The target is the YkuS family protein from Sporosarcina.

Target sequence: MKRIAIEQPYEDVATALQARGYETKMFNSDEDVKGYDIGVVRAINEGNTQEFDFPVVSMRGMTIEEAVDAVEHKANLMQ

Starting design, a nanobody numbered sequentially along its chain: QVQLQESGGGLVQPGGSLRLSCAASGSIDSDYSTGWYRQAPGKQREPVAISLSSGSTYYAEPVKGRFTISRDNAQNKVYLQMNSLKPEDTAVYYCWLYQREVGESSWGQGTQVTVSS

This is the structural model for those sequences.
């Protein structure tokens, strides 16, 4: 079961992913986040100070549905 | 800010049907996500049926084809039609509402559904 870290305020994305069977955890931008398989973040900016040790999906320019699909795609590639 | 009240739970035989209702009141934007969660004894609360603000719906695999979420935005009511009920559906069912612009989710107090002979 893939574990997904979701940045606030995207609780709607988290709930949709949880319904799809993923384990989800909300985090704030100032938290150190480790031990997850995939992340959903507000944006990937040049100079972003938080380092993730897992692949991320950026919500910039995406609908909720697109983000859910992108996470699922990444999860399938890890099998 | 948002208050949710569930109703429609009860005792039903396997194969039966129930319709849950959730009345929402308070400061509600027109653009919200909503849904139903359930919690069985000894288990974690899990989403059952979700209606996103976009109109998209998501169902947990065990309930697909048996449960249908719907909403009446004019009355701020959310429904869960539960058909072909099984003992495994026994749980407390909670209404959930989320407004991303506010950044907070709201929960009802829960309604008990018991599926037993």
């Amino acid at each position: 079961m893939k574990r997904i870290a979701i940045e606030q305020p995207y609780e709607d994305v988290a709930t949709a992913l949880q319904a799809r069977g993923y384990e989800t955890k909300m985090f704030n931008s100032d938290e150190d986040v480790k031990g997850y398989d995939i992340g959903v973040v507000r944006a990937i900016n040049e100079g972003n100070t938080q380092e993730f040790d897992f692949p991320v999906v950026s919500m910039r320019g995406m609908t909720i549905e697109e983000a859910v699909d992108a996470v699922e795609h990444k999860a399938n590639l890890m099998q | 800010q948002v208050q949710l009240q569930e109703s429609g739970g009860g005792l039903v035989q396997p194969g039966g049907s129930l319709r849950l209702s959730c009345a929402a009141s308070g400061s509600i934007d027109s653009d919200y996500s909503t849904g139903w969660y359930r919690q069985a004894p000894g288990k974690q609360r899990e989403p059952v049926a979700i209606s996103l603000s976009s109109g998209s719906t998501y169902y947990a695999e065990p309930v697909k084809g048996r449960f249908t979420i719907s909403r009446d935005n004019a009355q701020n009511k959310v429904y869960l039609q539960m058909n072909s009920l099984k003992p495994e559906d026994t749980a407390v069912y909670y209404c959930w509402l989320y407004q991303r612009e506010v950044g907070e989710s709201s929960w009802g107090q829960g309604t008990q559904v018991t599926v037993s002979s």

The structures and the binding effects described here are all computed by a model; none has been measured.

The first mutant carries phenylalanine in place of Tyr98, in CDR3. Tyr98 hydrogen-bonds to the backbone of the target's Pro9 and lies against Glu11 and Asp12. Honestly, the Tyr98-to-Phe mutant looks like an improvement in the predictions. Phe98 keeps its contact with Glu11 and Asp12 but gives up the hydrogen bond, while the binder's Trp96 gains both a hydrogen bond to Glu11 and packing against it. Perhaps the less polar ring is easier to bury. The substitution is carried forward.

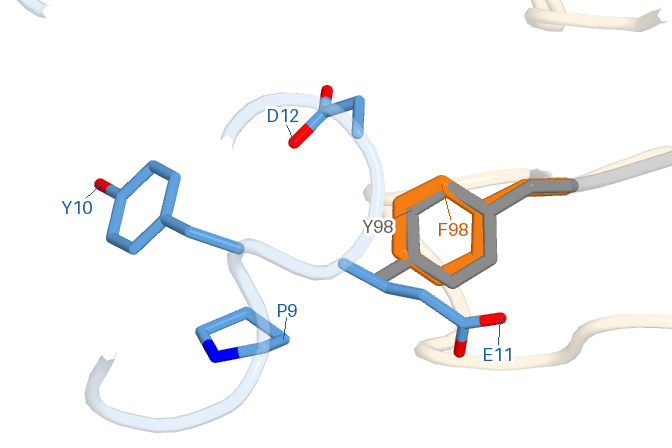
Phenylalanine in place of the binder's Tyr98, with the old side chain in gray, the new one in orange and the target's Pro9, Tyr10, Glu11 and Asp12 in blue. Throughout, dashed lines are the polar contacts of just the one model drawn; only those that persist from model to model count as bonds in the text.

Another mutant has aspartate in place of Leu52, in CDR2, where the leucine rests on the target's Ile64. Under this substitution, the predicted affinity of the binder moves sharply downward. Asp52 still touches Ile64 and adds a hydrogen bond to its backbone, and Ser33 of the binder now bonds to Asp12. Against that, the binder's Ser54 loses its hydrogen bond to Glu65, Trp96 loses its bond to Glu11, and Arg100 leaves Pro9. These losses may outweigh the gains, though the contacts alone do not settle it. Leu52 stays.

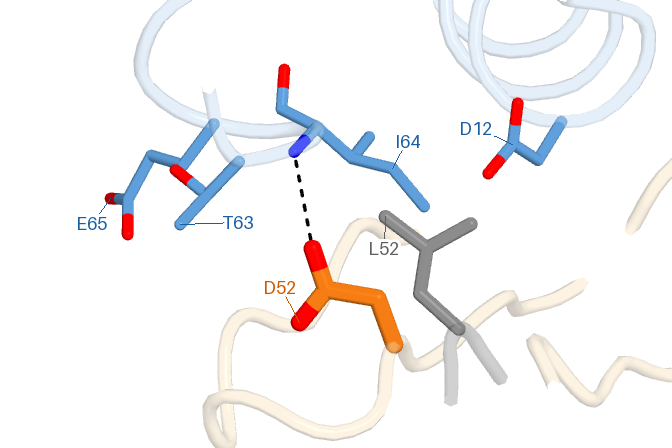
Aspartate in place of the binder's Leu52, near the target's Asp12, Thr63, Ile64 and Glu65.

Next comes isoleucine in place of Ser53, also in CDR2. This serine has no lasting contact with the target. With isoleucine applied, binding to the target is presumably reduced. The new side chain finds no lasting contact either, so the contacts do not explain the loss. The best design so far keeps Ser53.

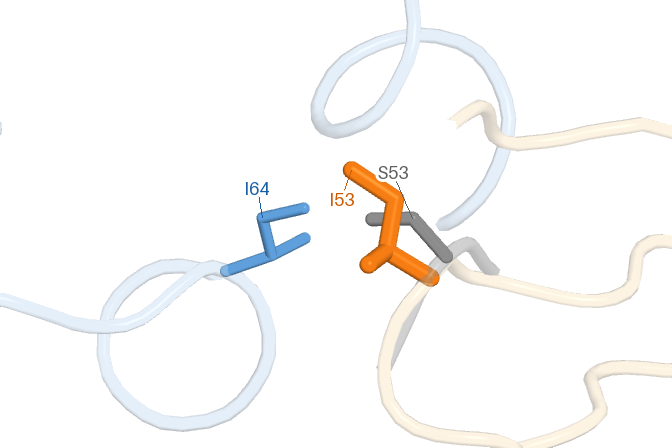
Isoleucine in place of the binder's Ser53, with the target's Ile64.

Two CDR2 substitutions come together in the following mutant: histidine in place of Ile50, which sits against the target's Thr15, and tryptophan in place of Tyr59, which only grazes Ala19. Honestly, the double mutant looks like a step backward in the predictions. The binder settles in a different pose, where His50 has no lasting contact, while Trp59 lies on the target's Gln79 and pairs backbone to backbone with Leu77. Losing the nonpolar Ile50 contact may matter, but the two effects cannot be separated. Neither substitution is kept.

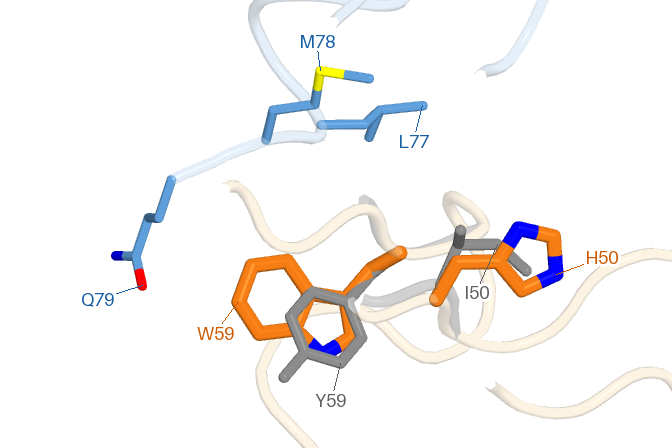
Histidine in place of Ile50 and tryptophan in place of Tyr59, with the old binder laid onto the new pose and the target's Leu77, Met78 and Gln79 drawn.

Another double mutant places histidine at both Ser54 and Phe98. Ser54, in CDR2, hydrogen-bonds to the target's Glu65; Phe98 lies against Glu11 and Asp12. Under the two histidines, the predicted affinity moves far downward. The model no longer settles on a trustworthy arrangement, so no new contacts can be read. Histidine is more polar than phenylalanine and may suit position 98 poorly, but the pair hides which change does the harm. Both original residues remain.

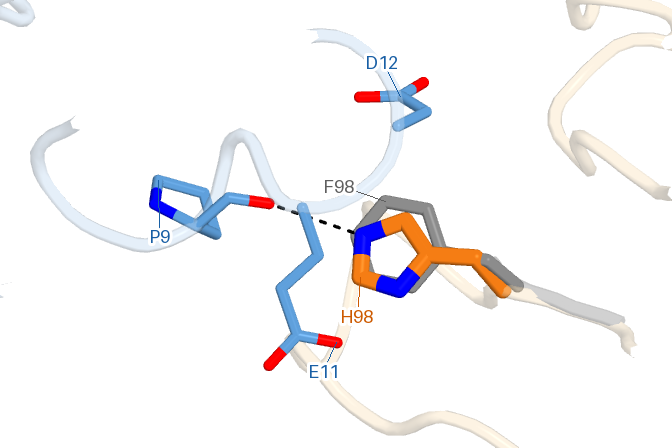
Histidine in place of the binder's Phe98, near the target's Pro9, Glu11 and Asp12.

Position 98 is then tested alone, with leucine in place of the Phe98 that spans Glu11 and Asp12. With leucine applied, binding is presumably much reduced. Leu98 reaches only Asp12, and Trp96 shifts its packing from Thr15 to Asp12, even as Ser33 gains a hydrogen bond to Asp12. Leucine is nonpolar too, so the likely shortfall is the flat aromatic ring. Phe98 stays.

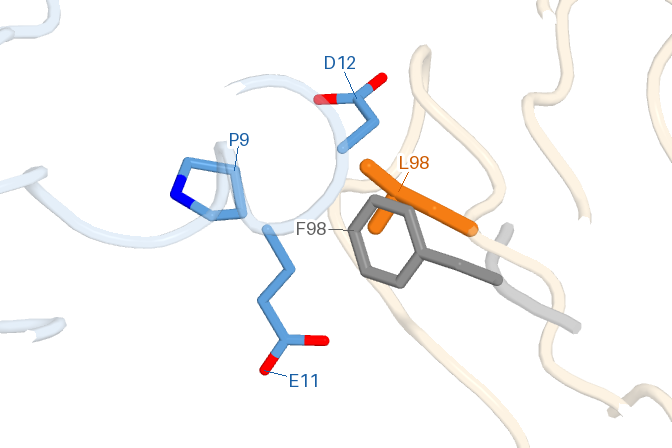
Leucine in place of the binder's Phe98, near the target's Pro9, Glu11 and Asp12.

Alanine in place of Arg100 trims a long CDR3 side chain. Arg100 forms a salt bridge with the target's Asp12 and lies along Pro9, Tyr10 and Ile64. Honestly, the Arg100-to-Ala mutant looks like a step backward in the predictions. Ala100 makes only slight contact with Asp12, and the likely reason is the loss of both charge and reach. The best design so far is unchanged.

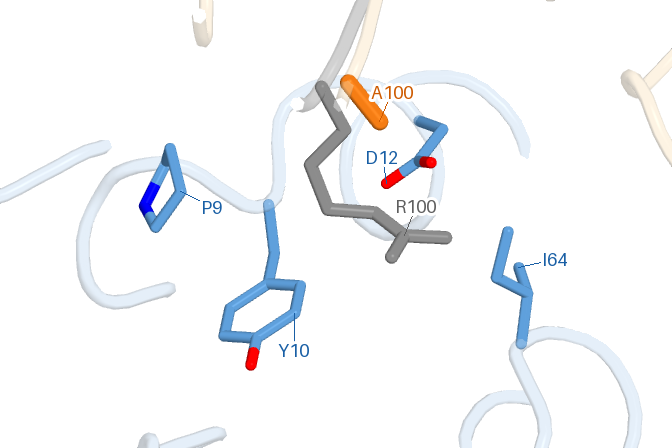
Alanine in place of the binder's Arg100, near the target's Pro9, Tyr10, Asp12 and Ile64.

Glutamine in place of the same Arg100 keeps a long, polar side chain but removes the charge that pairs with Asp12. Under this substitution, the predicted affinity again moves downward. Gln100 does hydrogen-bond to Asp12, as does Ser33, and Leu52 comes to rest on Glu65, but Trp96 loses its bond to Glu11. A neutral amide probably makes a weaker partner for an acidic residue than arginine does. Arg100 is retained.

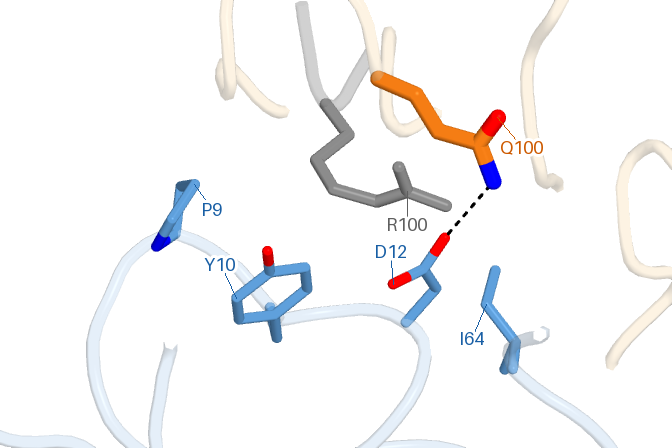
Glutamine in place of the binder's Arg100, near the target's Pro9, Tyr10, Asp12 and Ile64.

The following mutant pairs leucine in place of Ile50, which contacts Thr15, with aspartate in place of Ser56, a CDR2 residue that hydrogen-bonds to Glu65 and lies against it. With both applied, binding is presumably much reduced. No reliable arrangement emerges. Aspartate beside the target's Glu65 would set two negative charges close together, a plausible problem, but the leucine could also contribute. Both substitutions are dropped.

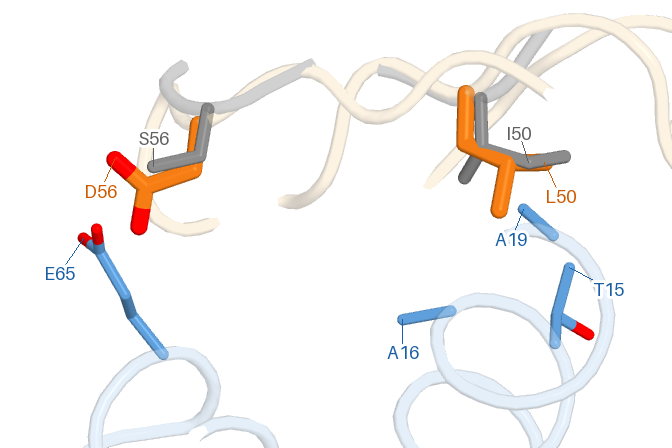
Leucine in place of Ile50 and aspartate in place of Ser56, near the target's Thr15, Ala16, Ala19 and Glu65.

Glycine in place of Tyr58, in CDR2, removes a side chain that covers the target's Ala16, Arg20 and Val68. Honestly, the Tyr58-to-Gly mutant looks like a large step backward in the predictions. The model gives no dependable pose, so there are no new contacts to compare. With no side chain, glycine probably leaves this surface uncovered. Tyr58 stays.

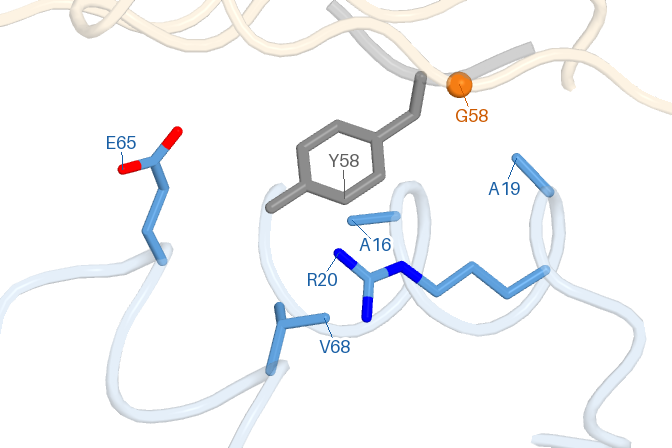
Glycine in place of the binder's Tyr58, near the target's Ala16, Ala19, Arg20, Glu65 and Val68.

Valine in place of the same Tyr58 is tried together with serine in place of Glu104, a CDR3 residue without a lasting target contact. Under these two substitutions, the predicted affinity barely moves. Val58 lies against Ala19 instead of the tyrosine's three partners, Ser104 touches nothing lastingly, and Trp96 loses its contacts with Glu11. Why these losses cost so little is not clear from the contacts. The pair is not adopted.

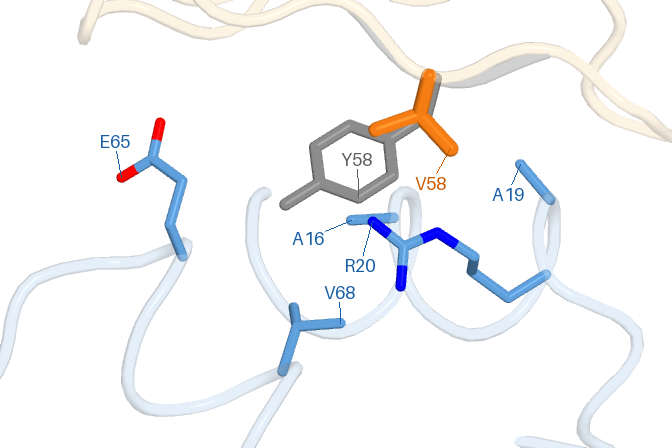
Valine in place of the binder's Tyr58, near the target's Ala16, Ala19, Arg20, Glu65 and Val68.

Valine in place of Tyr58 appears again, this time with asparagine in place of Gly103, a CDR3 residue that just brushes the target's Pro9. With both applied, binding is presumably enhanced. Val58 makes only light contact with Ala16, Ala19 and Arg20, whereas Asn103 rests firmly on Pro9. The added side chain at 103 may help, but the gain belongs to the pair. Both substitutions join the best design so far.

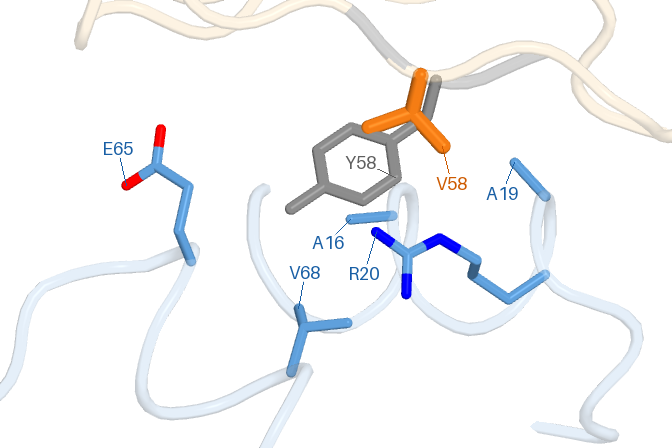
Valine in place of the binder's Tyr58, near the target's Ala16, Ala19, Arg20, Glu65 and Val68.

Aspartate in place of Leu52 is now placed in this new background, where the leucine again sits on Ile64. Honestly, the Leu52-to-Asp mutant looks like an improvement in the predictions. Asp52 hydrogen-bonds to the backbone of Ile64 and still touches that residue, Ser33 bonds to Asp12, and Pro47 reaches Thr15. Ser54 and Ser56 lose their bonds to the side chain of Glu65. The same substitution ranks far worse before Val58 and Asn103 are present, so its value seems to depend on its surroundings. It is carried forward.

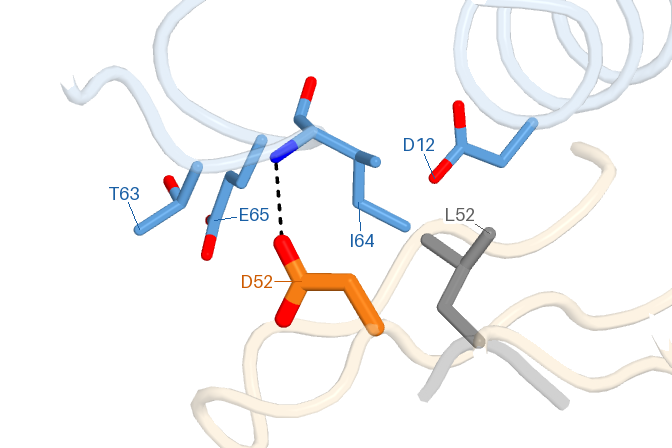
Aspartate in place of the binder's Leu52, near the target's Asp12, Thr63, Ile64 and Glu65.

Leucine in place of Ile50 is combined with glutamine in place of Val58. Ile50 now contacts Thr15, Ala16 and Ile64; Val58 covers Ala16, Arg20, Ile64 and Glu65. Under this pair, the predicted affinity moves far downward. Leu50 keeps the same neighbors, while Gln58 touches Ala16, Ile64 and Val68, and Ser56 loses a hydrogen bond to Thr63. A polar amide may sit poorly against these nonpolar residues, though the pair leaves the blame open. Ile50 and Val58 remain.

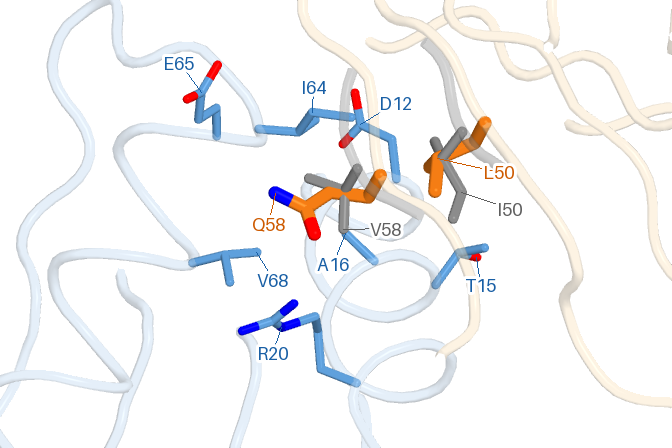
Leucine in place of Ile50 and glutamine in place of Val58, near the target's Asp12, Thr15, Ala16, Arg20, Ile64, Glu65 and Val68.

In CDR3, arginine in place of Phe98 is joined by serine in place of Asn103. Phe98 lies against Pro9, Glu11 and Asp12; Asn103 hydrogen-bonds to Gln8 and rests on Pro9. With both applied, binding is presumably reduced. Arg98 gains a salt bridge with Glu11 and Ser105 a hydrogen bond to it, but Ser103 makes no lasting contact and Trp96 leaves Thr15. The new charge pairing apparently does not repay what the two changes lose together. Neither is kept.

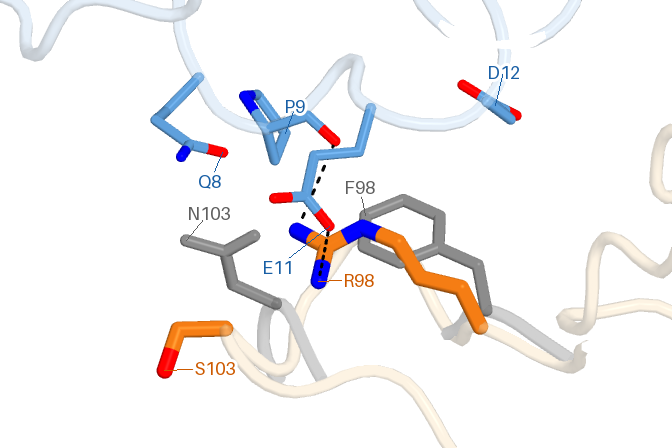
Arginine in place of Phe98 and serine in place of Asn103, near the target's Gln8, Pro9, Glu11 and Asp12.

Lysine in place of Arg100 preserves the positive charge at a position that contacts Tyr10 and forms a salt bridge with Asp12. Honestly, the Arg100-to-Lys mutant looks like a wash in the predictions. Lys100 lies against Pro9 and Tyr10 without the modelled salt bridge, and Ser105 gains a hydrogen bond to Glu11. A positive charge near the acidic Asp12 may still be enough to help. Arg100 stays.

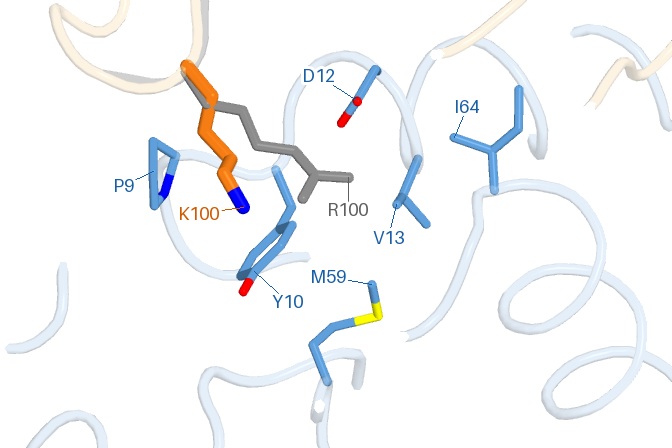
Lysine in place of the binder's Arg100, near the target's Pro9, Tyr10, Asp12, Val13, Met59 and Ile64.

The overall best design therefore carries Phe98, Val58, Asn103 and Asp52, and it is predicted to bind far better than the starting design.

Final design: QVQLQESGGGLVQPGGSLRLSCAASGSIDSDYSTGWYRQAPGKQREPVAISDSSGSTVYAEPVKGRFTISRDNAQNKVYLQMNSLKPEDTAVYYCWLFQREVNESSWGQGTQVTVSS

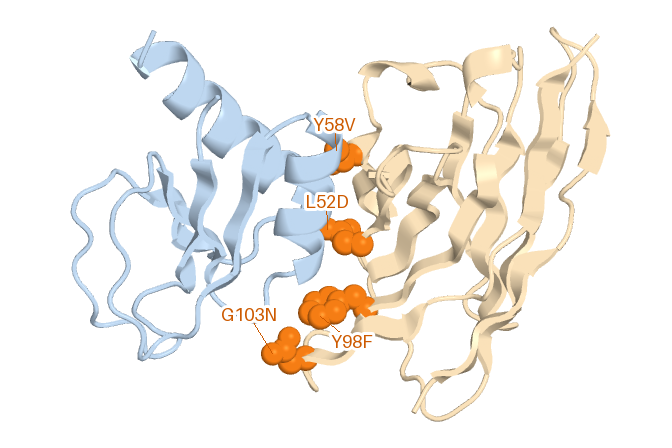
The whole final complex, with the target in pale blue, the binder in pale orange and the side chains that differ from the start shown as orange spheres.

For this target, the predictions favor an aromatic, largely nonpolar side chain at position 98, against Pro9, Glu11 and Asp12. Phenylalanine ranks above tyrosine, leucine falls far behind, and histidine and arginine fare poorly, though each of those two arrives with a partner. Position 100 wants a positive charge near Asp12: arginine and lysine rank alike, while alanine and glutamine rank lower.

At position 58, a side chain that covers the surface around Ala16 and Arg20 is favored. Valine serves in the best design, glycine is to be avoided, and glutamine is suspect. Ile50 is best left alone, since its replacements all coincide with losses, but always in pairs. Asparagine at 103 looks useful beside Gln8 and Pro9, again without a test of its own. Aspartate at 52 is favored only in the later background, so it should be retested whenever its neighbors change. Isoleucine at 53 is best avoided, as, more tentatively, is added negative charge at 56 near Glu65.